Changes to a minibinder against an SCP2 domain-containing protein

A phenylalanine on a target helix stood out at this site, with methionines to either side of it along the chain and a glutamate and an arginine adding charge. The target was an SCP2 domain-containing protein from a Gammaproteobacteria bacterium, possibly a single domain of it, and the binder was a 66-residue minibinder.

Target sequence: MNTLIERLNADDMLSRHGAYYTTQIAIVSGDDTTCFDIKEGKISRLDSESPDGGFSLIGSRDAWDRYCADVPPPEFNELGAMLGTGHVTVKGEMSVMQSNFMFVRRLVELWREDRIEVQRGHNK

Starting binder: MTKEEKAKELEKLAKEVQQTGDETKFVEFLKEQGITSPEKIKALLEMVEGDSRDAAGLFLFMLKNQ

Predicted starting complex, target first:
């Protein structure tokens, strides 16, 4: 079973969209933060609570849990929808997110899949 | 039009881009809404190639953060 970081670096969409993308991205679910460093599409995990540069995608635990449901409800089914309705907000360099949203969306989708796998492991 | 109605209109225009390949009305609508940055327009067009609903969500975010 591959780690999240191994899956991210193996993903074709992230490789293609990320070739010239260098930033830091945090996903903040309530008090739980997952922070990534991206250097020309190469992804590693940071132990930091916040990015140094880049941006954070901030939502409540409940909002991200709805996004991570097997069948997410409307407003929580896609990152764009959550941003548009305000369930997820952006702190930091908003233009960096907007300039390569396809990368950001795919990163969050794979993060979701990892959380679902962890959750299913806990429920066994 | 409300921001939500504008997002629905953009979704319609995105579907037209998917069907015809003609981006003119889509880009013109964005400019009418004050979204004139080439970087922002490019980001929205890239999402149309994937899913028109995602484009509408990001557009709504952009309108709310102008």
């Amino acid at each position: 079973m591959n780690t999240l970081i191994e899956r991210l670096n193996a993903d074709d969409m992230l490789s293609r969209h990320g070739a010239y993308y260098t930033t830091q991205i945090a996903i903040v679910s309530g008090d739980d933060t997952t922070c990534f460093d991206i250097k020309e599409g190469k992804i590693s995990r940071l132990d930091s609570e916040s990015p140094d540069g880049g941006f954070s995608l901030i939502g409540s635990r409940d909002a991200w849990d709805r996004y991570c449901a097997d069948v997410p409800p409307p407003e929580f089914n896609e990152l764009g929808a959550m941003l548009g309705t305000g369930h997820v907000t952006v702190k930091g360099e908003m233009s960096v997110m907007q300039s390569n949203f396809m990368f950001v969306r795919r990163l969050v989708e794979l993060w979701r899949e990892d959380r679902i796998e962890v959750q299913r492991g806990h429920n066994k | 039009m409300t921001k939500e109605e504008k997002a629905k209109e953009l979704e319609k225009l995105a579907k037209e881009v998917q069907q015809t390949g003609d981006e003119t009305k889509f880009v013109e609508f964005l400019k009418e809404q004050g979204i004139t940055s080439p970087e922002k327009i490019k980001a929205l067009l890239e999402m149309v190639e994937g899913d028109s609903r995602d484009a509408a969500g990001l557009f709504l975010f952009m309108l709310k953060n102008q």

In the starting model, binder M47 in helix 3 and L58 in helix 4 lay against that phenylalanine, target F101. Binder F61 occupied a neighboring hydrophobic patch, and binder D54 formed a salt bridge with target R105. All structures and all shifts in binding described here came from computation, not experiment. Each round made one change to the parent sequence, the best design up to that point, and was judged against it.

Round 1. F61M replaced the helix 4 phenylalanine that rested against target L83, V90, M94 and M97. The change was predicted to weaken binding greatly and was dropped. The variant could not be placed reliably on the target. Methionine is hydrophobic too, but its thin, flexible chain probably could not fill this patch as a broad, rigid ring did.

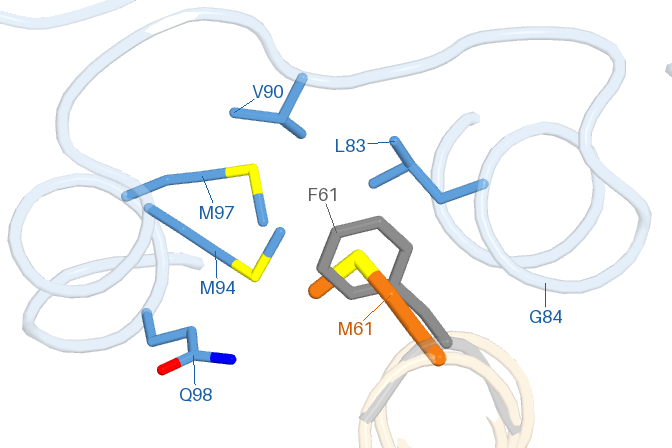
F61M near target L83, V90, M94 and M97, with the old side chain gray, the new one orange and target residues blue. Throughout, dashed lines are the polar contacts of just the one model drawn; some don't hold up in repeat predictions, and the text doesn't count them.

Round 2. K40D reversed the charge of a helix 3 lysine that only grazed target Q98. Weaker binding was predicted, and the starting design remained the parent sequence. No trustworthy binding geometry emerged, so the cause was uncertain. A short aspartate may have been unable to reach the target's polar groups from this position.

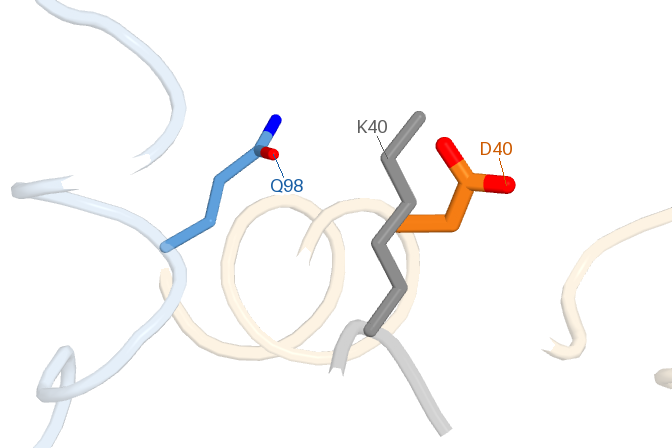
K40D beside target Q98, with the variant laid onto the earlier design's pose.

Round 3. E39P put proline in place of a helix 3 glutamate that just brushed target S99. Predicted binding stayed about the same, and the change was not kept. The proline sat against S99, while binder K40 settled against target Q98, binder D51 met target E78, and binder D54 gained a hydrogen bond to the backbone of target G80. These additions brought no net benefit, suggesting that little depended on the side chain at 39.

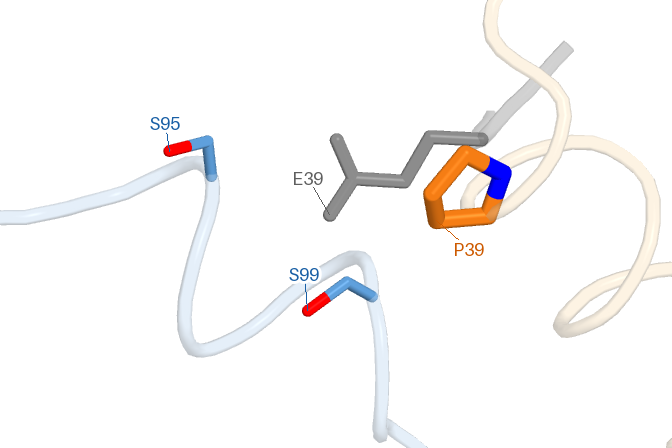
E39P with target S95 and S99.

Round 4. A43S added a hydroxyl to a helix 3 alanine that had only marginal contact with target Q98. This was predicted to strengthen binding greatly, and the variant became the parent sequence. The serine hydrogen-bonded to the target backbone at Q98, S99 and F101. Binder K40 now lay against Q98 and hydrogen-bonded to it, and binder D54 bonded to the backbone of target G80. Backbone groups at a helix end or in a turn often lack partners, and a small hydroxyl probably satisfied them here without pushing the proteins apart.

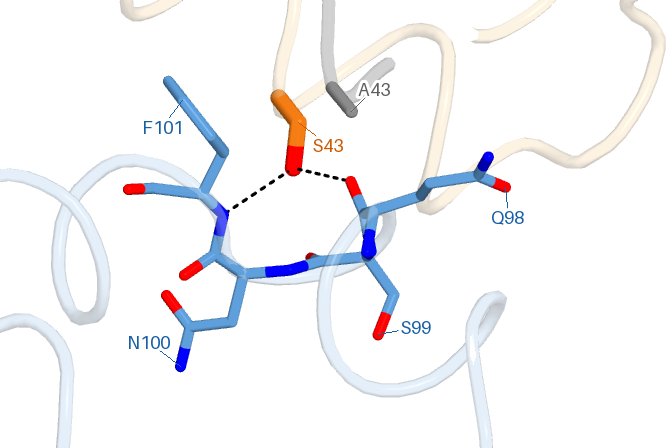
A43S with target Q98, S99, N100 and F101.

Round 5. E46W swapped a helix 3 glutamate, which leaned on target M102 in the new parent sequence, for tryptophan. The prediction was for much weaker binding, so E46 stayed. The indole kept the M102 contact and also reached target H17, so the contacts alone did not explain the loss. Its bulk, or the removal of a negative charge, may have outweighed the extra surface it covered.

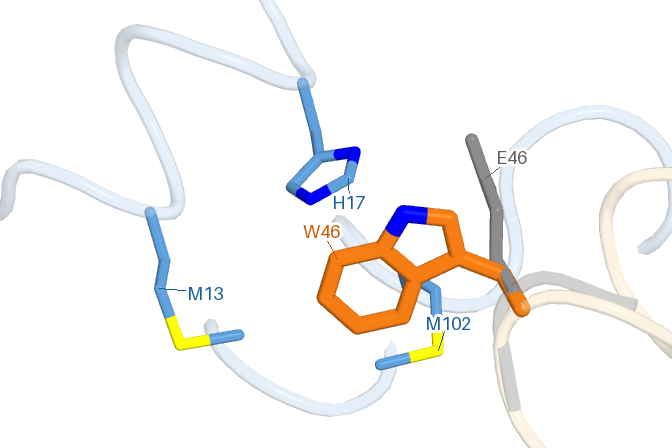
E46W with target M13, H17 and M102.

Round 6. M62N exchanged the helix 4 methionine lying against target Q98 for asparagine. It was predicted to weaken binding sharply and was discarded. The model gave no dependable arrangement of the complex. Although Q98 is polar, its side chain offers a nonpolar stretch that methionine could cover and the shorter asparagine probably could not. Asparagine is also a poorer helix former.

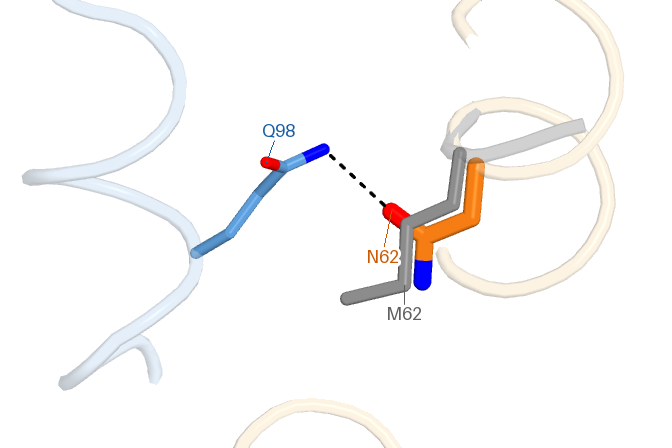
M62N with target Q98.

Round 7. F61M was tried again, now alongside S43, where the phenylalanine touched target Q98 as well as L83, V90, M94 and M97. A large loss in binding was again predicted, and F61 was retained. As before, the binder found no well-defined position. The serine's hydrogen bonds apparently could not make up for losing the ring.

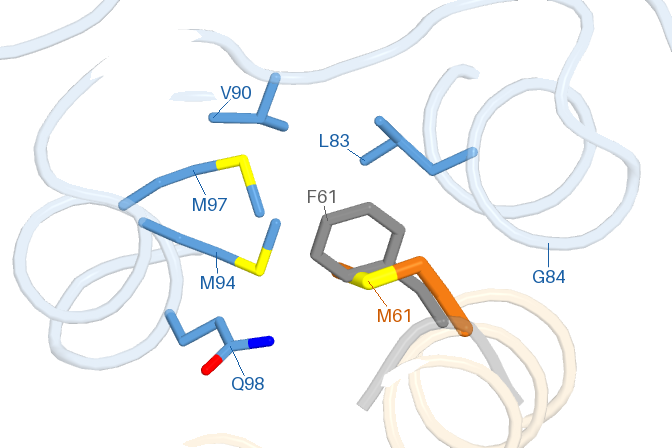
F61M in the S43 background, with target L83, V90, M94, M97 and Q98.

Round 8. E46K put a positive charge in place of the glutamate next to target M102. The change was predicted to weaken binding, though less than tryptophan had, and was set aside. Lysine still touched M102, so the contacts again offered no explanation. Both replacements at 46 removed a negative charge, which hinted that the charge mattered even without a salt bridge to the target.

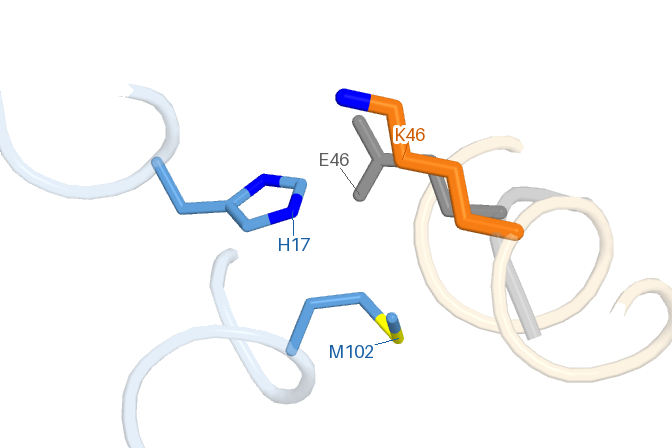
E46K with target H17 and M102.

Round 9. S43H placed an imidazole where the serine had hydrogen-bonded to the backbone of target Q98, S99 and F101. Predicted binding fell steeply, and serine stayed. The histidine rested against target S99 and N100 without making those bonds, and binder E39 lost its contact with S99. Histidine can form hydrogen bonds, but it was probably too large to present its nitrogens where the hydroxyl had fitted.

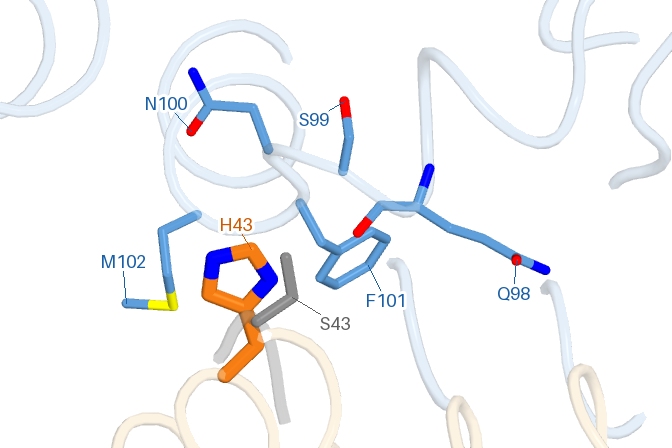
S43H with target Q98, S99, N100, F101 and M102.

Round 10. S43M replaced the same backbone-bonding serine with a long, nonpolar side chain. This was predicted to weaken binding greatly and was not carried forward. The variant had no reliable placement on the target. Taken together, the residues tried at 43 suggested that it needed both small size and a hydrogen-bonding group: alanine had the first, histidine the second, and methionine neither.

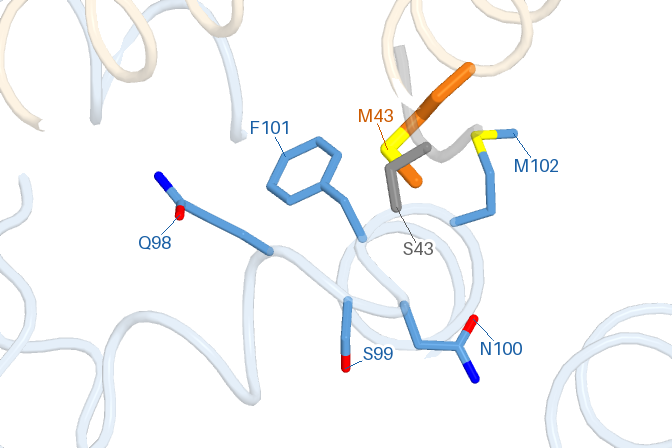
S43M with target Q98, S99, N100, F101 and M102.

Round 11. L58V shortened the helix 4 leucine that pressed against target F101. Binding was predicted to be far weaker, leaving the parent sequence unchanged. Valine still reached F101, but helix 3 sat differently. Binder S43 traded its hydrogen bond to the S99 backbone for simple contact, and target M102 met binder M47 instead of E46. A shorter, beta-branched residue probably fitted the ring less well, and it is also less suited to a helix.

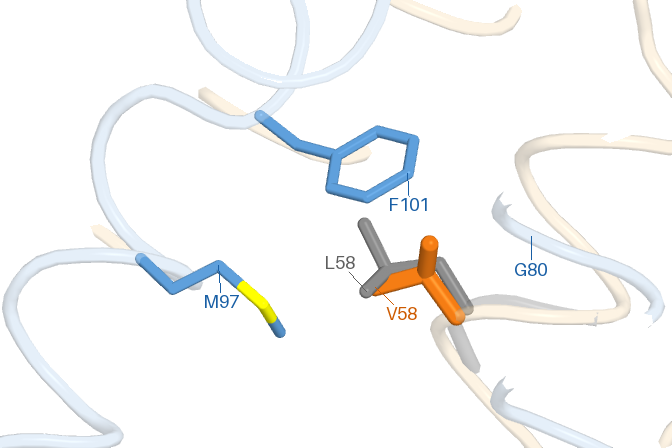
L58V with target G80, M97 and F101.

Round 12. K64T altered the helix 4 lysine that hydrogen-bonded to the backbone of target G84. The change was predicted to weaken binding, and lysine was kept. Threonine made no lasting contact with the target, and binder L60 also came away from G84. Glycine leaves its backbone accessible, but reaching it from this position seemed to take a long side chain.

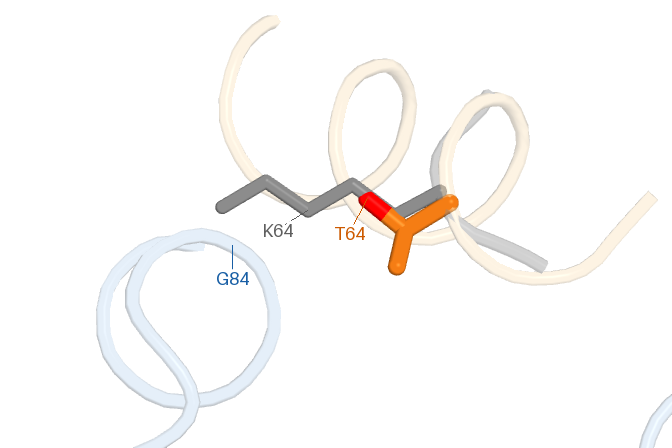
K64T with target G84.

Round 13. D51E lengthened an aspartate in the binder loop between helices 3 and 4, close to the like charge of target E78. Predicted binding weakened, so D51 remained. The glutamate made only glancing contact with target R105 and formed no salt bridge, while binder D54 lost its hydrogen bond to the G80 backbone. The shorter aspartate may have been better at holding the loop and the start of helix 4 in place.

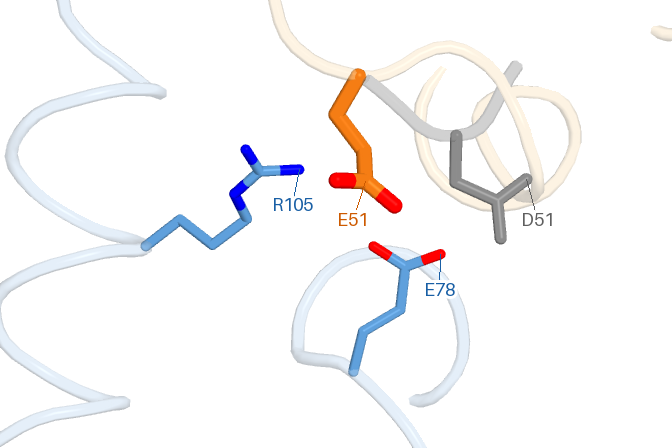
D51E with target E78 and R105.

Round 14. L58M gave the leucine against target F101 a longer, unbranched replacement. It was predicted to weaken binding substantially and was dropped. Methionine touched target M97 as well as F101, and binder M47 gained contact with target M102, so lost contacts did not account for the result. Since valine had also fared poorly, leucine's particular shape probably mattered more than hydrophobicity or reach.

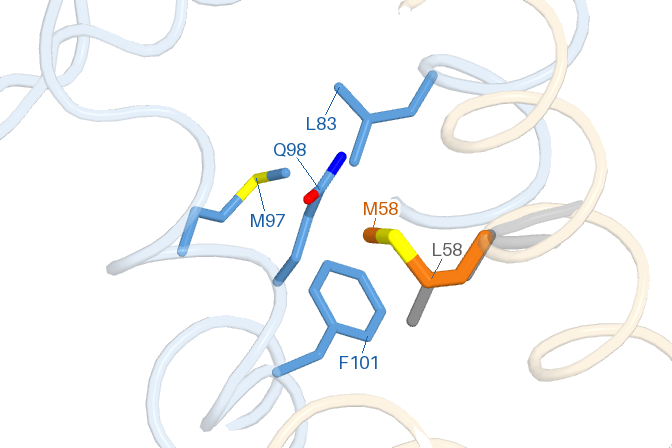
L58M with target L83, M97, Q98 and F101.

Round 15. K40H replaced the lysine that lay along target Q98 and hydrogen-bonded to it. The change was predicted to strengthen binding and joined S43 in the parent sequence. Histidine hydrogen-bonded to both the backbone and side chain of target S95 and nestled against S95, Q98 and S99. Binder M47 gained contact with target M102, while binder E46 left M102, binder F61 left Q98, and binder S43 lost its bond to the S99 backbone. A compact polar ring probably suited this serine-rich surface by combining hydrogen bonding with a flat face for contact, which neither lysine nor aspartate offered.

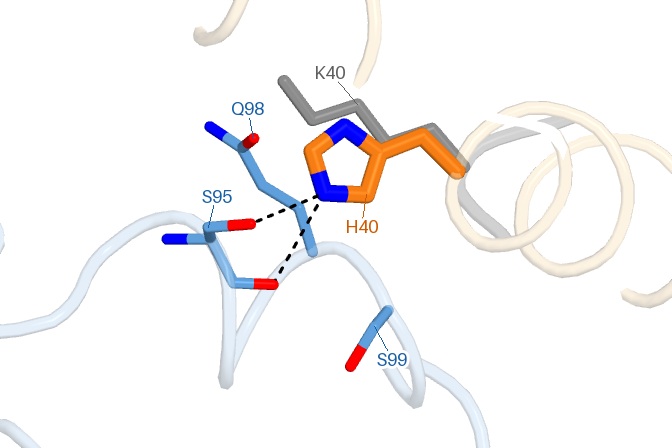
K40H with target S95, Q98 and S99.

Round 16. K64P put proline into helix 4 in place of the lysine bonded to the backbone of target G84. A large weakening of binding was predicted, and the change was rejected. Proline held no steady contact with the target. Binder N65 left target M94, and binder D51 and D54 were no longer near target E78, although S43 regained its bond to the S99 backbone. Like threonine, proline lost the link to G84, and it probably also distorted the end of the helix, which would explain the greater cost.

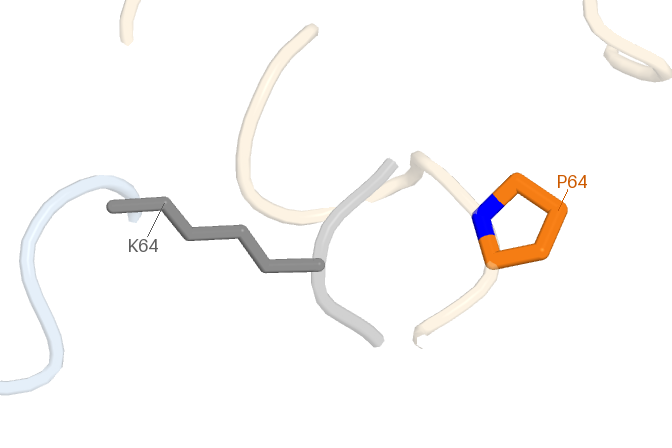
K64P, with the old binder laid onto the new pose and no target residue close enough to be drawn.

The best design overall came from round 15 and carried A43S and K40H. Its interface was modelled with confidence, and it was predicted to bind much more strongly than the starting design.

Final binder: MTKEEKAKELEKLAKEVQQTGDETKFVEFLKEQGITSPEHIKSLLEMVEGDSRDAAGLFLFMLKNQ

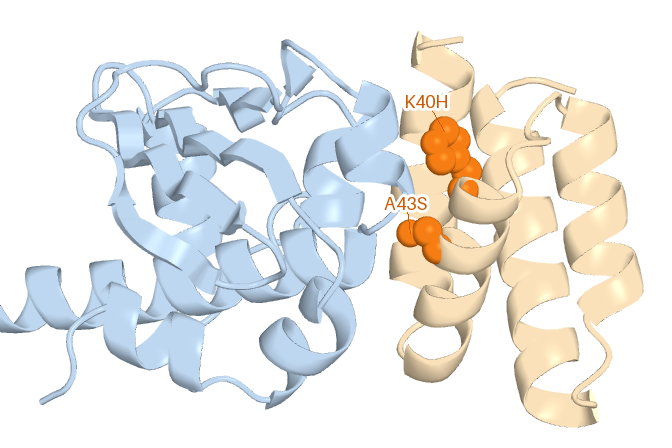
The whole final complex, with the target pale blue, the binder pale orange and the side chains that differ from the start as orange spheres.

For this target, the predictions favored a closely fitted hydrophobic center on binder helix 4. That meant an aromatic ring at 61 against target L83, V90, M94 and M97, leucine at 58 against target F101, and methionine at 62 along target Q98. On helix 3 they favored serine at 43, small enough to bond to the target backbone at Q98 and F101, and histidine at 40 facing target S95. They also preferred lysine at 64 to reach the backbone of target G84, glutamate at 46 and aspartate at 51, while position 39 tolerated proline. Binder M47 against target F101 and M102, and the salt bridge from binder D54 to target R105, were part of the final interface but were never varied.

The predictions argued against large residues at 43, aspartate at 40, tryptophan or lysine at 46, glutamate at 51, a short polar residue at 62, and threonine or proline at 64. They also disfavored the seemingly conservative hydrophobic swaps at 58 and 61. Touching more of the target was not enough, and the changes predicted to help both placed a compact polar side chain where it could hydrogen-bond to the target backbone.